Nanobody design against a Bacillota conserved domain protein

Target sequence (possibly a single domain of the protein): MAFSYNKLWKLLIDKKMMKKDLMAKTNLTSTTMAKMSKDLPVSMDVLARICKALDVNIGDIVDYVDDETPTI

Starting nanobody: QVQLQESGGGLVQAGGSLRLSCAASGSVSELILADWDRQAPGKQRELVATITIKGVAFYADSVKGRFTISRDNAKNTVYLQMNSLKPEDTAVYYCNADIEDEDGELGDYWGQGTQVTVSS

The site is mostly helical and rich in lysine. At the start, target K19 forms salt bridges with binder D98 and D108 and a hydrogen bond with binder N96, all in CDR3. In CDR1, binder I32 and L33 rest against target S37 and its neighbours, while binder E30 and E100 pair with target K38. CDR2 residue F58 covers target N6, W9, K10 and I13, and the nanobody framework meets target M18.

Numbering is sequential along each chain and follows no antibody scheme. All structures and effects on binding here are computed by a model, and none is measured. Each step mutates the best binder so far, called the reference, and is compared with it.

Step 1. For I32F+D108E, predicted binding to the target is lower. Binder F32 lies against target S37 and K38 as isoleucine does, and binder E108 keeps the salt bridge to target K19. However, binder E30 loses its bridge to target K38, and binder W110 leaves target K20. The bulky ring may sit poorly here, and the starting design remains the reference.

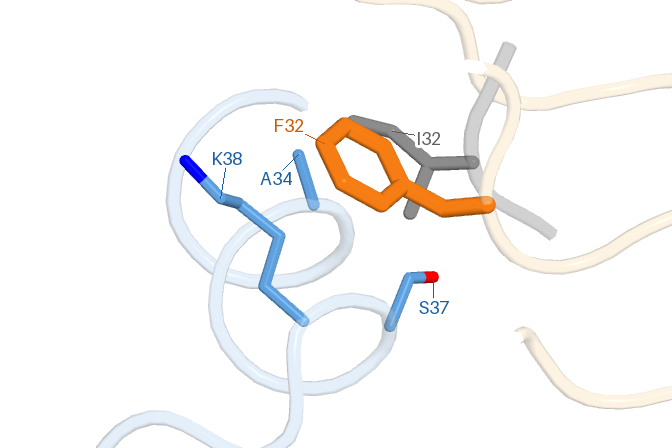
I32F beside target A34, S37 and K38, with the old side chain in gray, the new one in orange and target residues in blue. Dashes in these pictures mark polar contacts in a single prediction; the text goes by what most predictions agree on, which may be fewer bonds.

Step 2. In the model, G107R+D108Y appears to be neutral. Binder Y108 trades the salt bridge with target K19 for packing against it, while R107 finds no stable partner where glycine grazes target S30 and A34. Packing may make up for the lost charge pair. Neither mutation is kept.

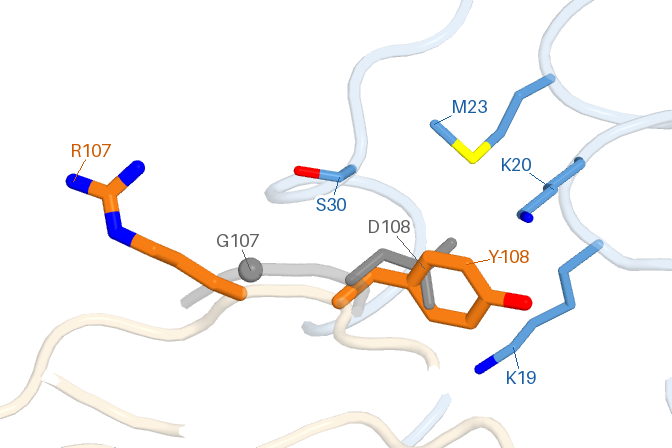
G107R+D108Y with target K19, K20, M23 and S30.

Step 3. With I32L+D108E, predicted affinity improves over the reference. Both positions keep their partners: target S37 and K38 for L32, and target K19 for E108. Binder E30 loses its bridge to target K38 and binder L47 leaves target L12, so the contacts do not explain the gain. Only position 32 differs from step 1, which shows that leucine is preferred to phenylalanine, perhaps for its shape. This becomes the reference.

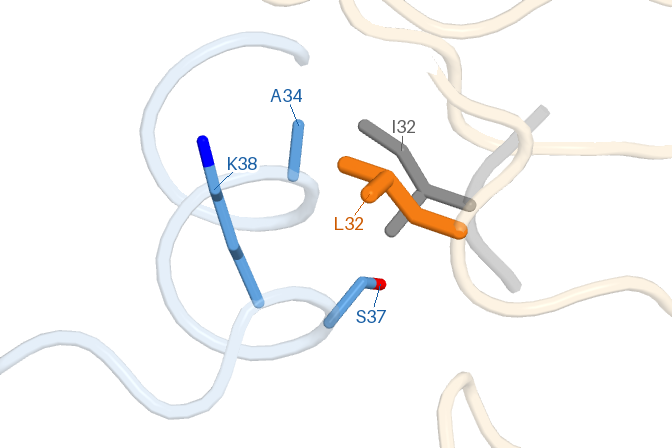
I32L beside target A34, S37 and K38.

Step 4. If L33G+D35S is built into this binder, it is expected to be a far looser partner. Binder L33 packs against target W9, K19 and S37, whereas glycine only skims the last two, and S35 gives up the aspartate's faint contact with target K19. That lysine also loses its bonds to binder N96 and E108, despite new contacts elsewhere. The two CDR1 side chains may help hold it in place. The reference stands.

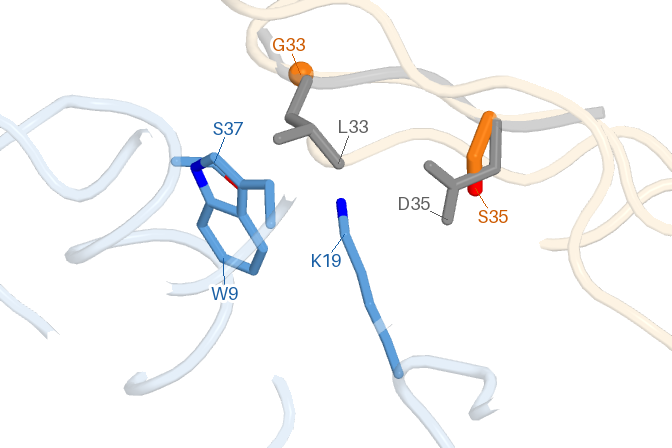
L33G+D35S with target W9, K19 and S37.

Step 5. The K54H+D98L variant is about unchanged in modelled binding. In CDR2, H54 turns a marginal contact with target D39 into a hydrogen bond. Binder L98 gives up the salt bridge to target K19 and the hydrogen bond to target S37, lying instead against target K19, M33 and A34. Binder E108 loses its bridge too. Gains and losses may cancel, and the pair is set aside.

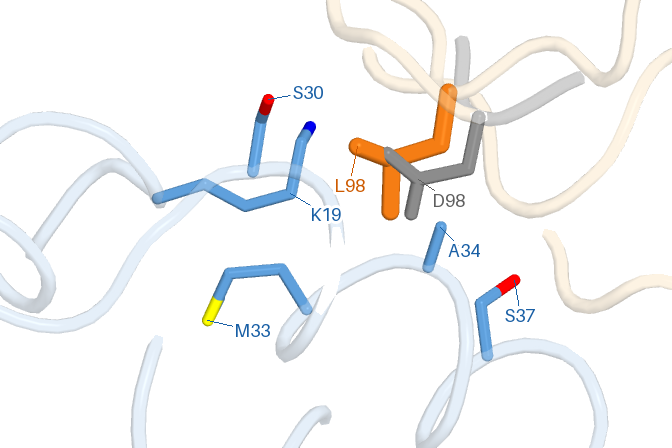
D98L among target K19, S30, M33, A34 and S37.

Step 6. With D98Y+E108I, computed binding comes out far weaker than for the reference. Both acids that pair with target K19 give way to bulky, uncharged side chains. The model finds no reliable bound arrangement, so lost charge pairing and crowding are only plausible causes. The reference is unchanged.

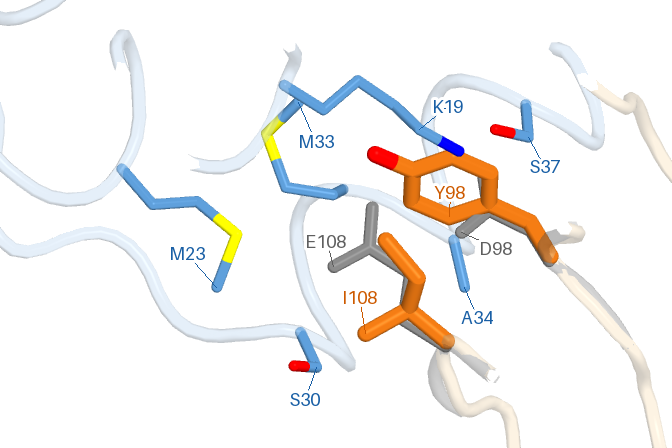
D98Y+E108I laid onto the reference pose, near target K19, M33, A34 and S37.

Step 7. For D35E+N96K, predicted binding is much lower. In the reference, binder N96 hydrogen-bonds to target K19 and binder D35 sits just within its reach. A lysine at 96 would put one positive charge beside another, though the variant's placement is too uncertain to confirm repulsion. Both mutations are dropped.

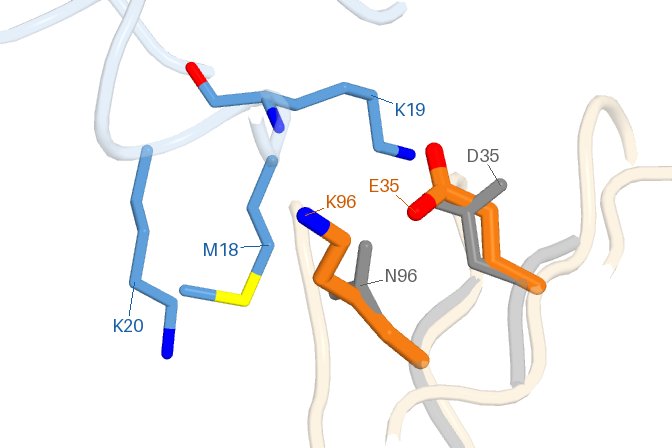
D35E+N96K laid onto the reference pose, near target M18, K19 and K20.

Step 8. In the model, T52I+F58W appears to compromise binding severely. Binder F58 lies along target N6, W9, K10 and I13, with binder T52 at the edge of that patch. Two larger side chains may overfill the space against this helix, but there is no dependable complex to inspect. The reference stays.

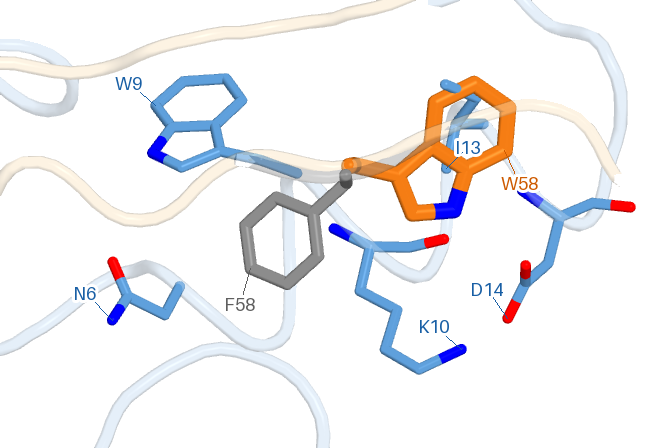
F58W laid onto the reference pose, against target N6, W9, K10 and I13.

Step 9. With L32I+I53W, predicted affinity holds at about the reference level. Binder I53 only brushes target S37, K38 and D39, whereas tryptophan packs against the last two and hydrogen-bonds to D39. Position 32 keeps its partners, and binder E30 regains its bridge to target K38. The added contacts bring no net benefit, and the pair is not kept.

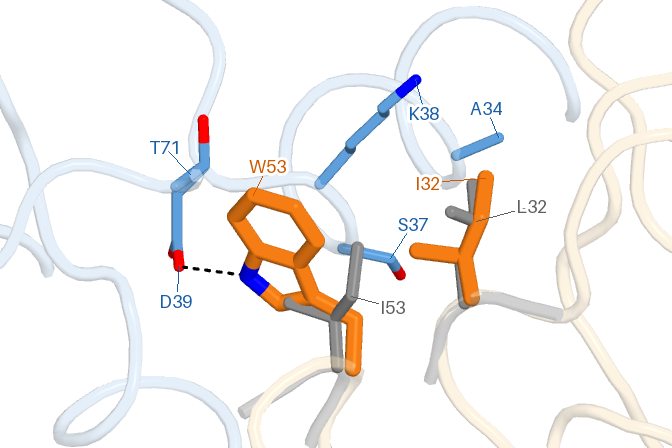
L32I+I53W with target A34, S37, K38 and D39.

Step 10. If Y59W+D98K is introduced, the binder is expected to be a much looser partner. Binder Y59 hardly reaches target I13, while binder D98 bonds to target K19 and S37. Reversing the charge beside that lysine is the likelier cause, but the model cannot place the variant with confidence and the tryptophan may contribute. Neither is carried forward.

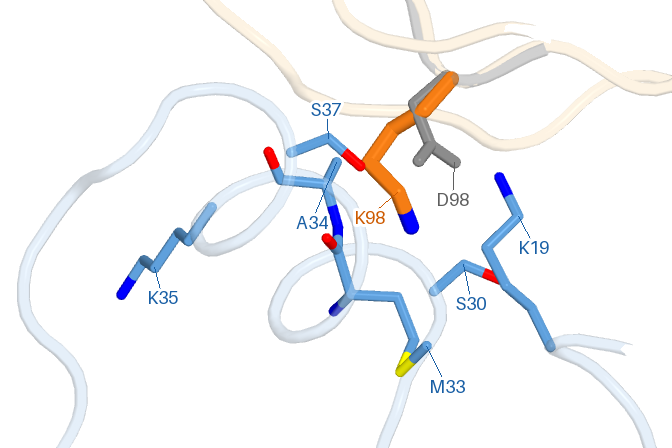
D98K laid onto the reference pose, near target K19, M33, A34 and S37.

Step 11. The D98L+L106I variant is essentially unchanged in modelled binding. Binder L98 again swaps polar bonds for packing, here against target K19 and M33, and binder E108 again loses its bridge. Binder position 106 shifts from target A34 and K35 to target S30 and A34. Together with step 5, this suggests that leucine's nonpolar contacts can stand in for the acid at 98. The reference stands.

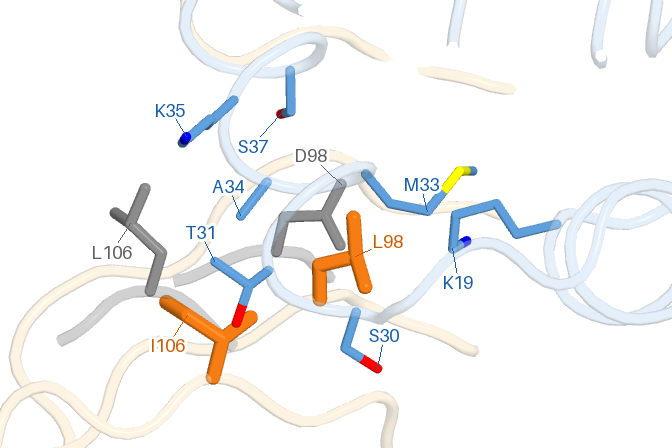
D98L+L106I with target K19, S30, M33, A34 and K35.

Step 12. With I53R+E108V, computed binding comes out stronger than for the reference. Where isoleucine makes only glancing contact, binder R53 lies along target K38 and forms a salt bridge with target D39. Binder V108 gives up target K19 to rest on target S30, and binder L106 gains a backbone hydrogen bond to target T31. The new charge pair is a plausible source of the gain, although the mutations are not tested separately. The variant becomes the reference.

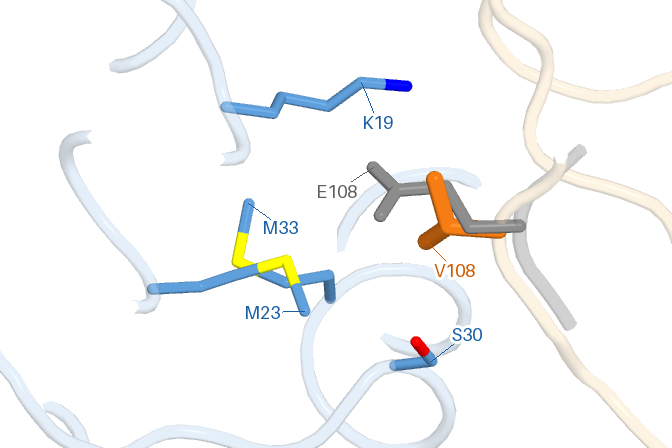
E108V with target K19, M23, S30 and M33.

Step 13. For R53I+V108D, predicted binding is lower. Binder D108 restores a salt bridge to target K19, but I53 loses the one to target D39, and the backbone bond from binder L106 to target T31 disappears. Aspartate at 108 apparently cannot make up for the arginine, and the reference is retained.

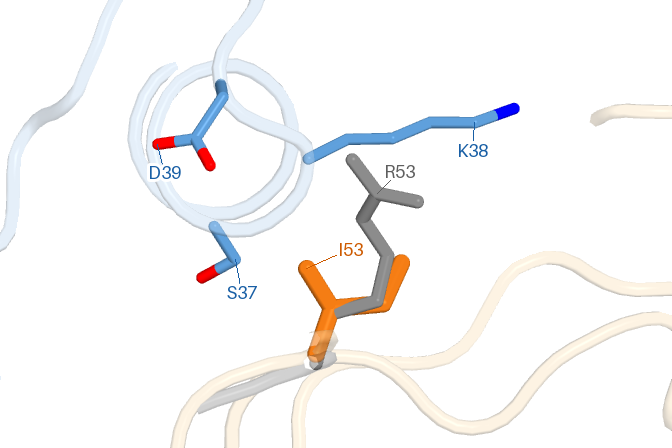
R53I beside target S37, K38 and D39.

Step 14. In the model, E30D+F58H appears to weaken binding. Binder H58 still meets target W9, K10 and I13 but no longer N6, and the shorter D30 loses a slight contact with target K38. A smaller, more polar ring probably covers the helix less well. The pair is dropped.

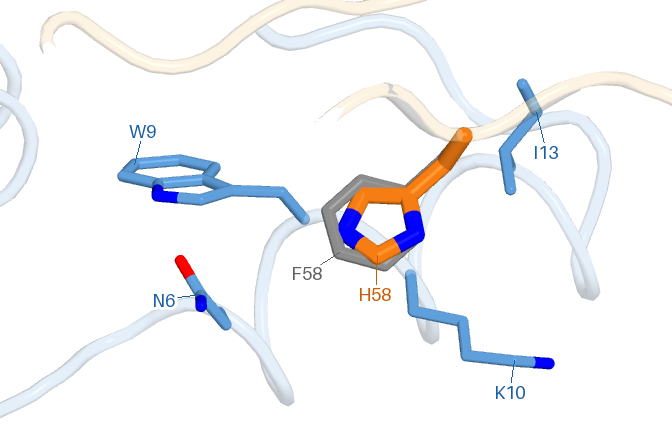
F58H against target N6, W9, K10 and I13.

Step 15. With E30Q+L33S, predicted affinity falls below the reference. Binder position 30 stays at the fringe of target K38. Binder S33 hydrogen-bonds to target K19 and S37 but lacks leucine's packing against target W9, and binder N96 loses its bond to target K19. As in step 4, nonpolar bulk at binder position 33 seems to matter. Neither mutation is kept.

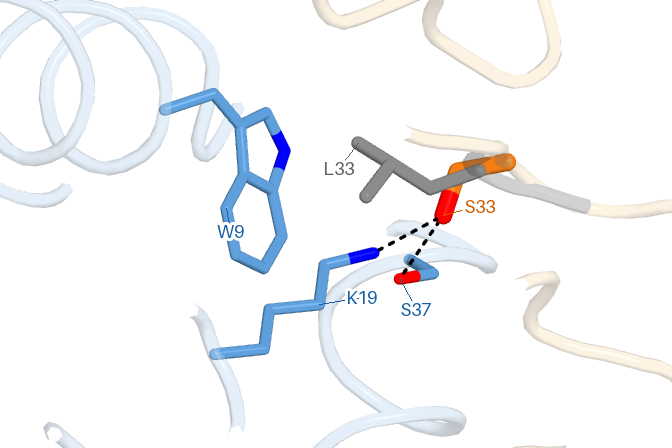
L33S with target W9, K19 and S37.

Step 16. If F58Y+G107P is built in, the binder is expected to be a far looser partner. Binder Y58 keeps the phenylalanine's partners, while P107 loses glycine's light touch on target S30 and A34. The hydrogen bonds from binder N96 to target K19 and from binder L106 to target T31 both go. Proline may distort CDR3, though a cost from the tyrosine cannot be excluded. The reference stays.

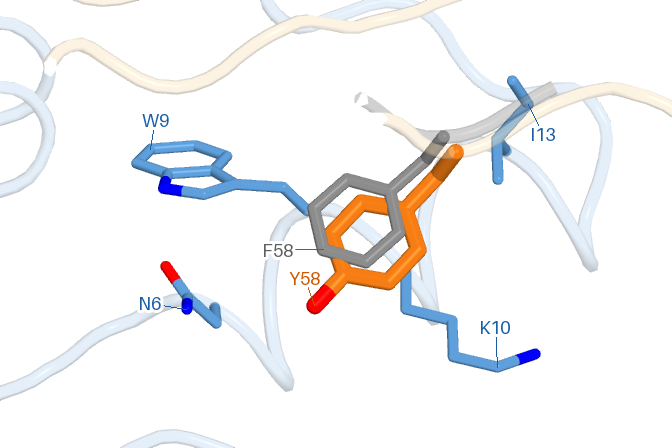
F58Y against target N6, W9, K10 and I13.

Step 17. The E102L+V108E variant is improved in modelled binding. Binder E108 leaves target S30 and restores the bridge to target K19, now with R53 also in the binder. Binder R45 no longer sits close to the like charge of target K20, though some packing on target L12 and I13 is lost. CDR3 position 102 has no lasting target contact before or after, so any effect from it is presumably indirect. Both mutations enter the reference.

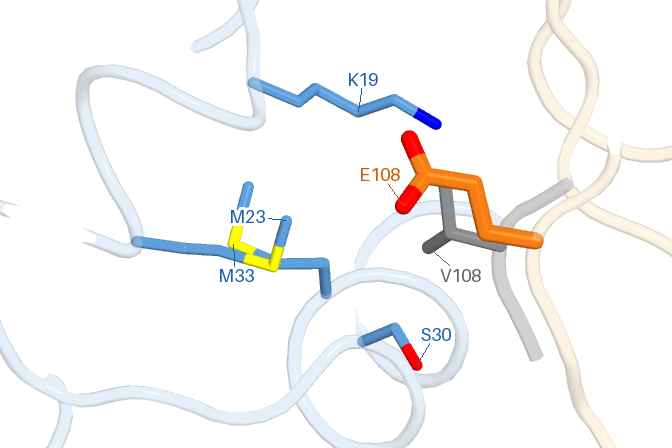
V108E with target K19, M23, S30 and M33.

Step 18. With V56I+E108T, computed binding comes out weaker than for the reference. Binder T108 exchanges the bridge to target K19 for packing on target S30 and a hydrogen bond to its backbone. Binder position 56 goes from grazing target N6 to resting on target I72, and binder R45 again approaches target K20. Poorer charge pairing may explain the decline, and the pair is not kept.

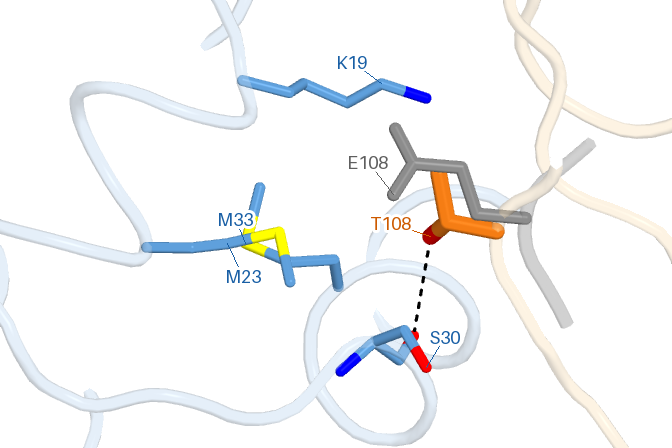
E108T with target K19, M23, S30 and M33.

The best design is the reference from step 17, which carries I32L+I53R+E102L+D108E relative to the start. It is predicted to bind far better than the starting nanobody, and its interface is modelled with confidence.

Final nanobody: QVQLQESGGGLVQAGGSLRLSCAASGSVSELLLADWDRQAPGKQRELVATITRKGVAFYADSVKGRFTISRDNAKNTVYLQMNSLKPEDTAVYYCNADIEDLDGELGEYWGQGTQVTVSS

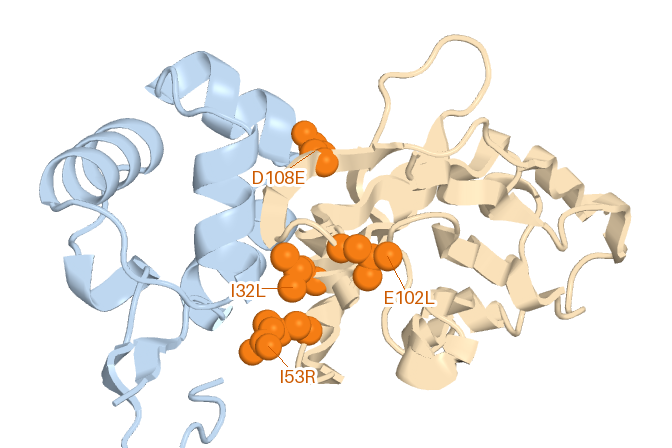
The final complex, with the target in pale blue, the binder in pale orange and side chains that differ from the start as orange spheres.

The predictions favor a binder that surrounds target K19 with a hydrogen-bonding N96 and the acids D98 and E108. Neither acid is indispensable, since leucine at 98 appears in neutral variants, and tyrosine or valine at 108 in neutral or improved ones. Around target S37, K38 and D39, they favor leucine over phenylalanine at binder position 32, along with a long, positive side chain at 53. Binder R53 bridges to target D39 when first introduced, although the final model shows only its packing against target K38, a lysine that also pairs with binder E100.

The favored nonpolar contacts are an aliphatic side chain at binder position 33 and phenylalanine at 58, both against target W9, supported by binder L106 on target A34 and K35 and by the framework on target I13 and M18. Because the mutations come in pairs, the warnings are inferences. The changes to avoid in the binder are a small or polar residue at 33, lysine at 96 or 98, bulky replacements for both acids at once, a different ring at 58, and proline at 107.